User: An arginine on the target, ribosomal protein uS15 from Chloroflexota, meets both helices of this minibinder. What surrounds it?

Target: MNQFKVNKKEVKEVFKKHDKDTGSVEFQISQLTNRITVLTDHLRSNPKDNSSKHGMLKLVGKRSRFLSYLRKSNLSIYEGMLTSLGIRR

Starting binder: MSKKERKQLEILLKILKDDLKDTEDFLREVKKSPDSDEEQIEELERIIKTLKSDIKEVKKKLQ

Backbone model:
Amino acid sequence: MNQFKVNKKEVKEVFKKHDKDTGSVEFQISQLTNRITVLTDHLRSNPKDNSSKHGMLKLVGKRSRFLSYLRKSNLSIYEGMLTSLGIRR
Amino acid sequence: MSKKERKQLEILLKILKDDLKDTEDFLREVKKSPDSDEEQIEELERIIKTLKSDIKEVKKKLQ
């Protein structure tokens, strides 16, 4: 199976196609949320860990940009996403 | 707007509000740190501004 390297423009085109394409963005948001949760718990116990703070800032910024993309693109959002992100109704 | 579209906007709104709360909590923790970095504070404030703008736009669509 050949793997294709996808440039920035091709990724943007894929996200525009289908509800299936929003699954990739939703997956990225879910992965970022898991990593942010781990870092949040870590920083609660280790408030002076500046390396983790810097890492968390990058993840928070990336998640915000994906969410802005979802809003602007009007892509369908999987209903189970609230549960996968750990968000109460 | 369809019932499905309204439901999806409501889901997005909840996610945005949760992200805003988390980001505001994180900013508060960064500001408490004695070694706080002004660039990190400014970046978090930009992220918060973007989140608030996105929330406003989604709320407008739900009107």

Reply: That is target R71, salt-bridged to binder D54. The site also includes hydrophobic patches around target L57 and L82, with R63 between them. All structures and binding effects here come from evaluating modelled interfaces, not from measurement. Each variant is compared with the parent, the best design so far.

User: Binder I11 touches target E79 and L82, D19 salt-bridges R63, and Q40 touches L57. Should I worry about I11R, D19Q and Q40M?

Reply: Yes, predicted binding worsens sharply, with no reliable pose. Arginine may suit target L82 poorly, but no substitution is isolated.

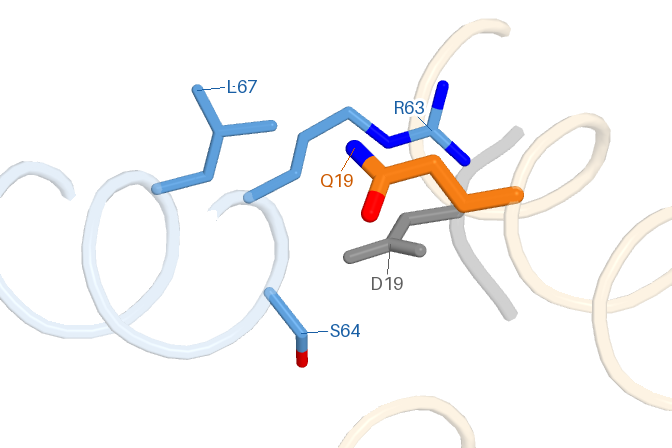
D19Q near target R63, S64 and L67, with old side chains gray, new ones orange and target residues blue. In every panel, a dashed line is a polar contact in that particular model; a bond that most other predictions lack is treated as absent in the text.

User: With D19Q, E29D and S33Q, does it attach better? Binder D19 pairs with target R63, E29 has no steady partner, and S33 hydrogen-bonds to K53.

Reply: Yes, it is predicted to attach better, and becomes the parent. Binder Q19 lies against target R63 and L67, D29 stays free, and Q33 grazes P47, K48 and K53. Binder D19 and D22 both lose their salt bridges to R63, so the contacts leave the gain unexplained.

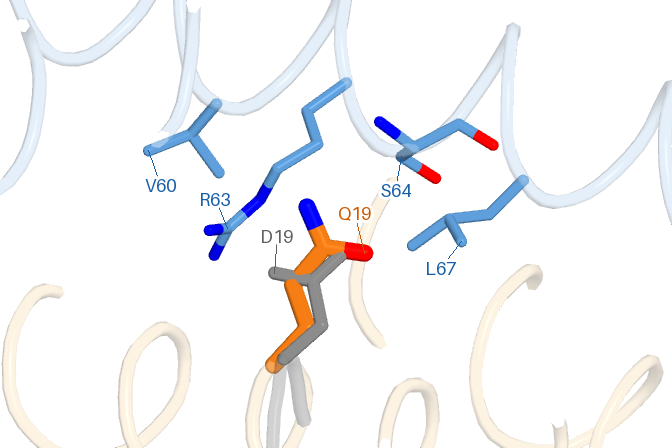
D19Q beside target V60, R63, S64 and L67.

User: What would you expect from F26L, Q40M and T50I? The originals touch target M56 and L57, L57, and, faintly, S64 and S68, respectively.

Reply: Expect much weaker binding, with no dependable pose. Losing the aromatic ring may leave the hydrophobic patch underfilled.

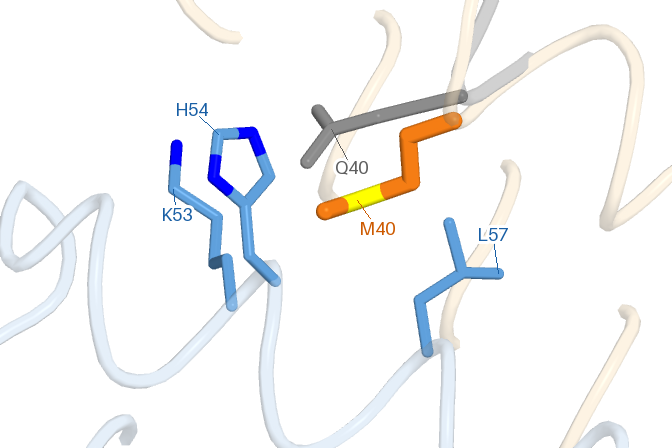
Q40M overlaid on the parent's pose, near target K53, H54 and L57.

User: I11R, I15M and E43R: gain, loss or wash? Binder I11 and I15 share target L82, and E43 touches L57.

Reply: A large predicted loss, in a different pose. Binder R11 approaches like-charged target K72, M15 meets R65, F66 and Y69, and R43 meets V6 and K8. The isoleucines may anchor the original arrangement.

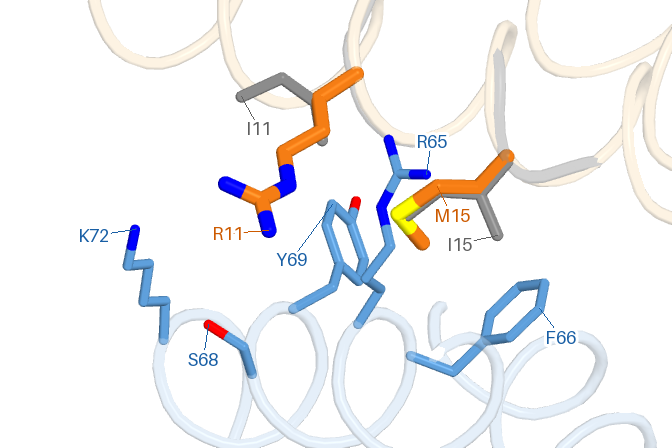
I15M and I11R, with the old binder overlaid on the new pose, near target R65, F66, S68, Y69 and K72.

User: Is I11K, I15M and Q40M a stronger or weaker candidate? It replaces the same isoleucines and the glutamine on target L57.

Reply: Far weaker, the predictions say. Binder M40 reaches target K53, H54 and L57, and Q19 hydrogen-bonds to V60's backbone. But K11 has no steady partner, M15 shifts to L67, and binder K14 and D18 lose their contacts. Releasing the patch around target L82 probably outweighs the additions.

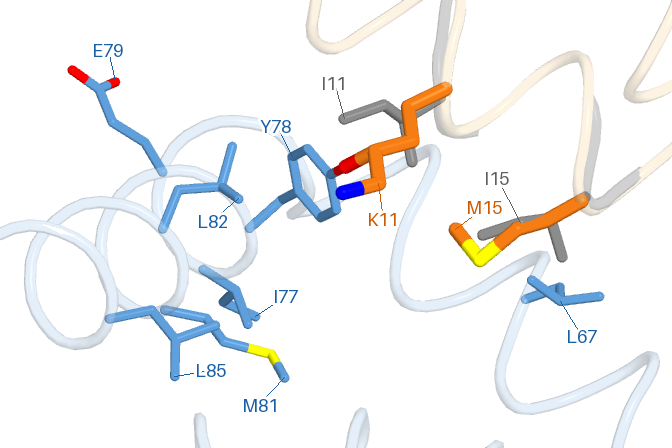
I15M and I11K near target L67, I77, Y78, E79, M81, L82 and L85.

User: Could Q8A, Q19Y and V30K wreck binding? Binder Q8 touches target S76, Q19 touches R63 and L67, and V30 grazes K53.

Reply: Yes, modelled binding drops steeply, and no convincing pose emerges. Tyrosine may crowd target R63, and lysine may repel K53.

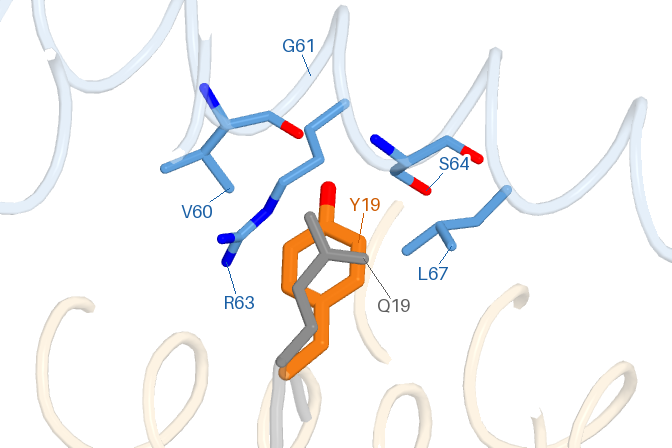
Q19Y overlaid on the parent's pose, near target V60, G61, R63, S64 and L67.

User: Does D35N, I47M and D54E improve attachment? Binder D35 grazes target N50 and K53, I47 covers V60 and G61, and D54 bonds to S68 and R71.

Reply: No, predicted attachment is far poorer and the pose uncertain. Glutamate keeps the charge, but may be too long to engage both partners.

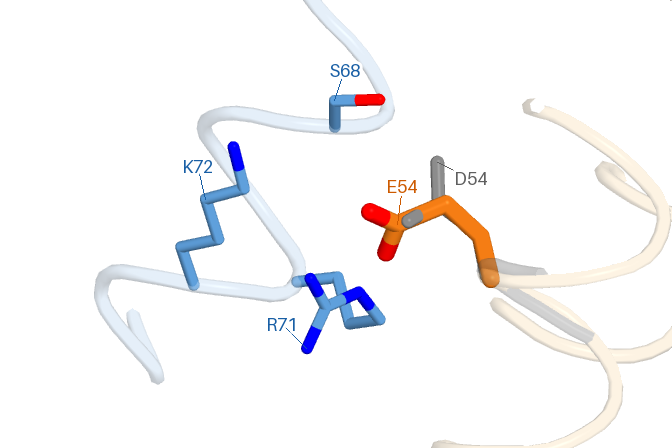
D54E overlaid on the parent's pose, near target S68, R71 and K72.

User: What should Q8L, L16Y and Q40K do? These positions touch target S76, L67 and L57, respectively.

Reply: Expect far weaker binding, without a trustworthy pose. Leucine cannot hydrogen-bond to the serine, and tyrosine may be too bulky against target L67.

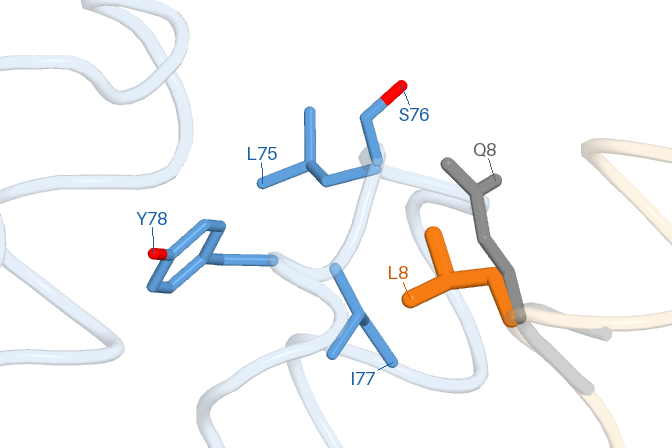
Q8L overlaid on the parent's pose, near target L75, S76, I77 and Y78.

User: Quick check on D18F, L44M and E57R, whose originals touch target I87, L57 and R71, respectively?

Reply: A heavy predicted loss, with no settled pose. Reversing the charge beside target R71 plausibly introduces repulsion.

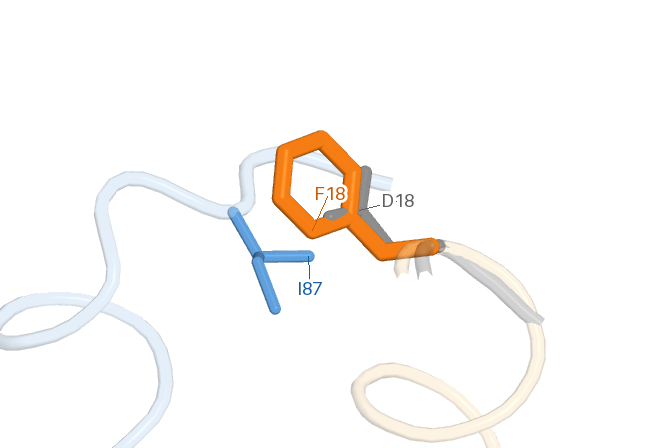
D18F overlaid on the parent's pose, near target I87.

User: Stronger or weaker with L12I, Q33I and E57G? Binder L12 touches target R71 and I77, Q33 grazes P47, K48 and K53, and E57 touches R71.

Reply: Much weaker in the model, with placement unresolved. Two neighbours of target R71 change, and glycine may loosen the binder's helix.

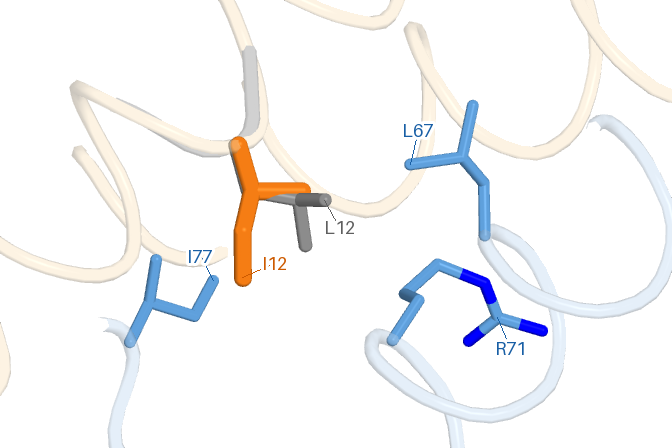
L12I overlaid on the parent's pose, near target L67, R71 and I77.

User: Are F26Y, Q33K and E43D a worry? Binder F26 touches target M56 and L57, Q33 grazes K48 and K53, and E43 touches L57.

Reply: Yes, predicted binding falls greatly, leaving no credible pose. The hydroxyl may suit a hydrophobic patch poorly, and the added lysine faces target lysines.

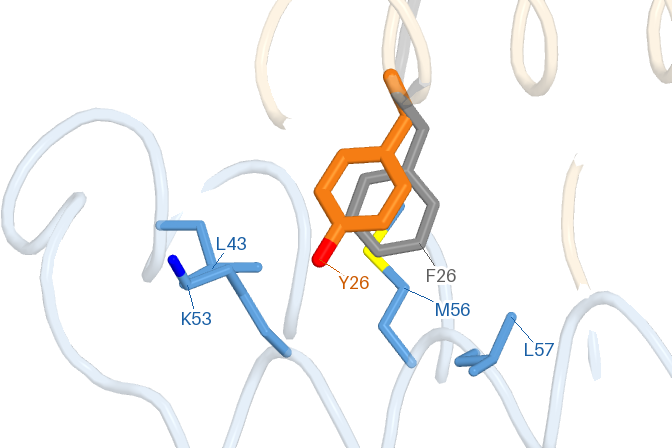
F26Y overlaid on the parent's pose, near target L43, K53, M56 and L57.

User: Is attachment better after Q40D, E43D and I47V? The first two positions touch target L57, the third V60 and G61.

Reply: No, it is computed to be much worse, with no clear pose. All three side chains shorten, probably leaving hydrophobic surface uncovered.

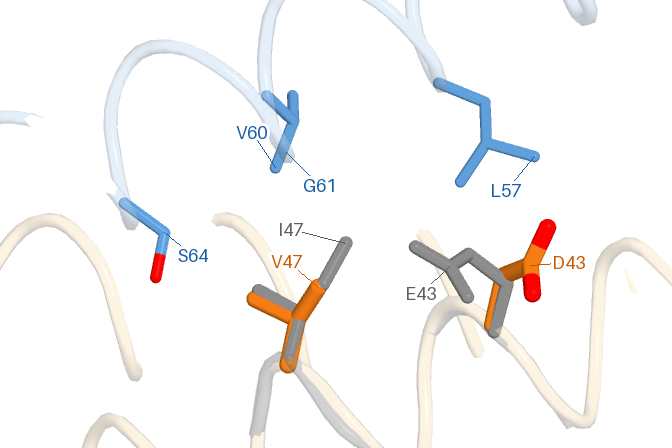
I47V and E43D overlaid on the parent's pose, near target L57, V60, G61 and S64.

User: What about L12F, I47H and K61Y? Binder L12 touches target R71 and I77, I47 covers V60 and G61, and K61 hydrogen-bonds to N74.

Reply: Expect a steep drop in binding, with no reliable placement. Rigid rings may fit poorly where aliphatic chains sat.

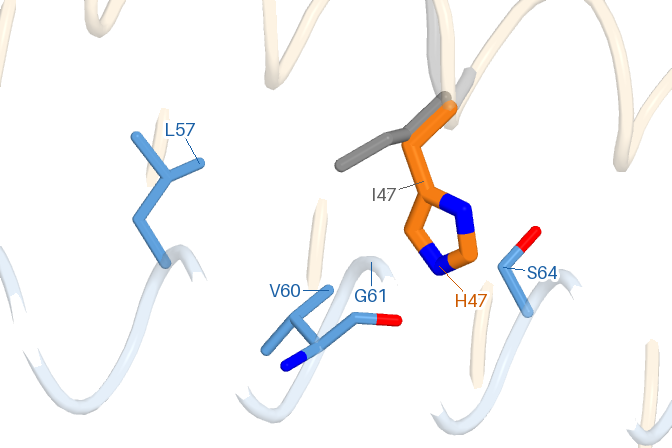
I47H overlaid on the parent's pose, near target L57, V60, G61 and S64.

User: Q40V, I47Y and D54E: gain, loss or wash? The originals meet target L57, V60 and G61, and S68 and R71, respectively.

Reply: A large predicted loss, with an uncertain pose. Every replacement of binder I47 accompanies a loss, suggesting a shape-specific fit over target G61, though none is tried alone.

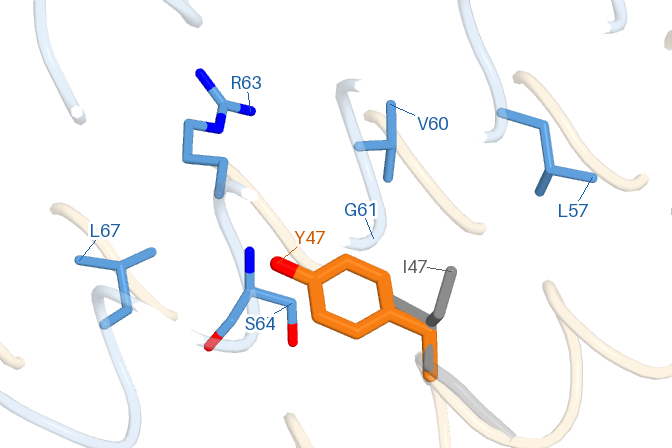
I47Y overlaid on the parent's pose, near target L57, V60, G61, R63, S64 and L67.

User: Would K7L, L16E and L44F be stronger or weaker? Binder K7 salt-bridges target E79, L16 touches L67, and L44 touches L57.

Reply: Far weaker by prediction, lacking a convincing pose. Removing a charge pair and putting a carboxylate against leucine could both contribute.

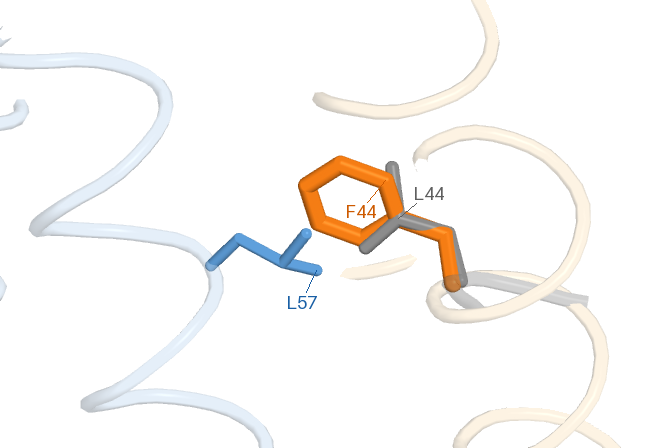
L44F overlaid on the parent's pose, near target L57.

User: Might Q40M, E43R and E45K hurt? Binder Q40 and E43 touch target L57, while E45 has no steady partner.

Reply: No, predicted binding improves, making this the parent. Binder M40 spans target K53, H54 and L57, R43 stays on L57, and K45 remains free. Methionine's flexible, nonpolar chain may cover this patch better. Yet Q40M and E43R also appear in losing variants, so their effect is not isolated.

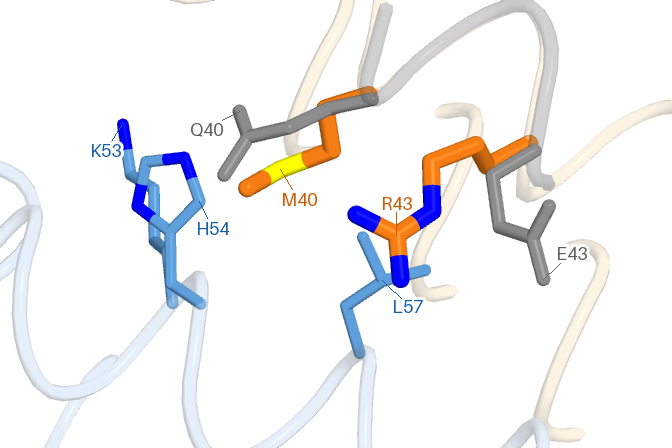
Q40M and E43R beside target K53, H54 and L57.

User: Does it attach better with D18G, D37N and L44M? Binder D18 touches target I87, D37 hydrogen-bonds to H54, and L44 touches L57.

Reply: No, far less well in the prediction, with no dependable pose. Glycine may destabilize the helix, and asparagine may weaken the bond to histidine.

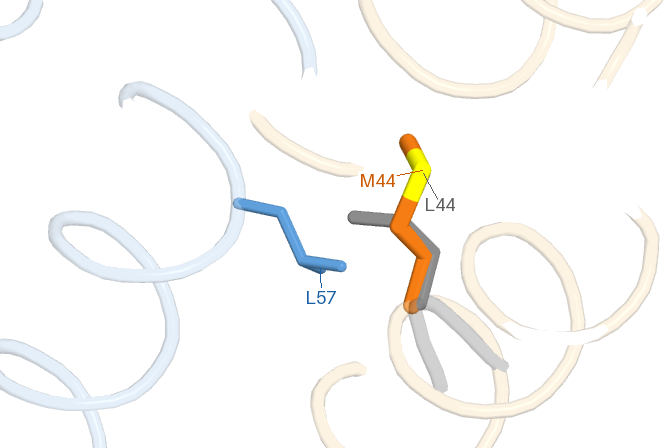
L44M overlaid on the parent's pose, near target L57.

User: What would F26L, E38Y and E39P do? Binder F26 touches target M56, and neither glutamate has a steady partner.

Reply: Expect much weaker binding. Binder L26 still touches target M56, Y38 and P39 stay free, and Q8 and I11 gain contact with I77. However, binder T23 leaves target V60 and M40 leaves H54. The smaller leucine or the proline may shift this end.

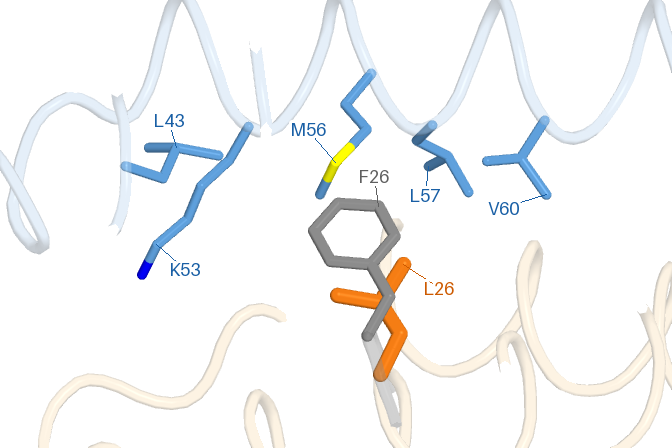
F26L near target L43, K53, M56, L57 and V60.

User: Which design comes out best, and what does this target want?

Reply: The best carries D19Q, E29D, S33Q, Q40M, E43R and E45K, and is predicted to bind far better than the start, with a confidently modelled interface.

Final binder: MSKKERKQLEILLKILKDQLKDTEDFLRDVKKQPDSDEEMIERLKRIIKTLKSDIKEVKKKLQ

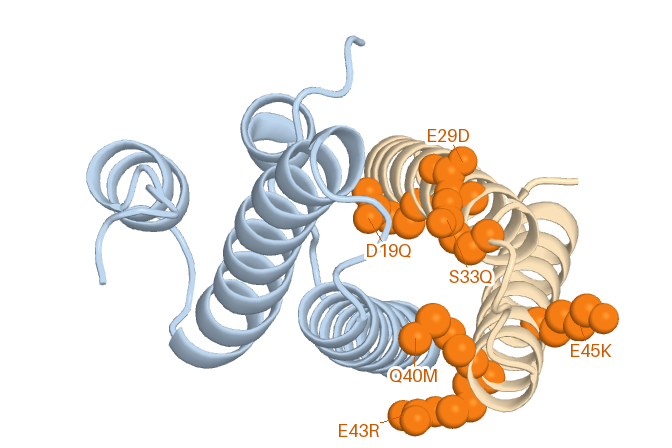
The final complex, with the target pale blue, the binder pale orange and side chains differing from the start as orange spheres.

The predictions favor branched hydrophobic side chains at binder 11 and 15 against target L82, and at 47 over V60 and G61. They favor leucines at binder 12, 16 and 44, phenylalanine at 26 against target M56, and methionine at 40 across K53, H54 and L57.

Among polar contacts, they favor binder D54 and E57 beside target R71, K7 paired with E79, and hydrogen bonds from Q8 to S76, Q19 to R63, D37 to H54 and K61 to N74.

They argue against positive charge at binder 11 or 57, new rings in aliphatic positions, shortened side chains around target L57, and glycine or proline in the helices. Since substitutions always come in groups, each preference remains an inference.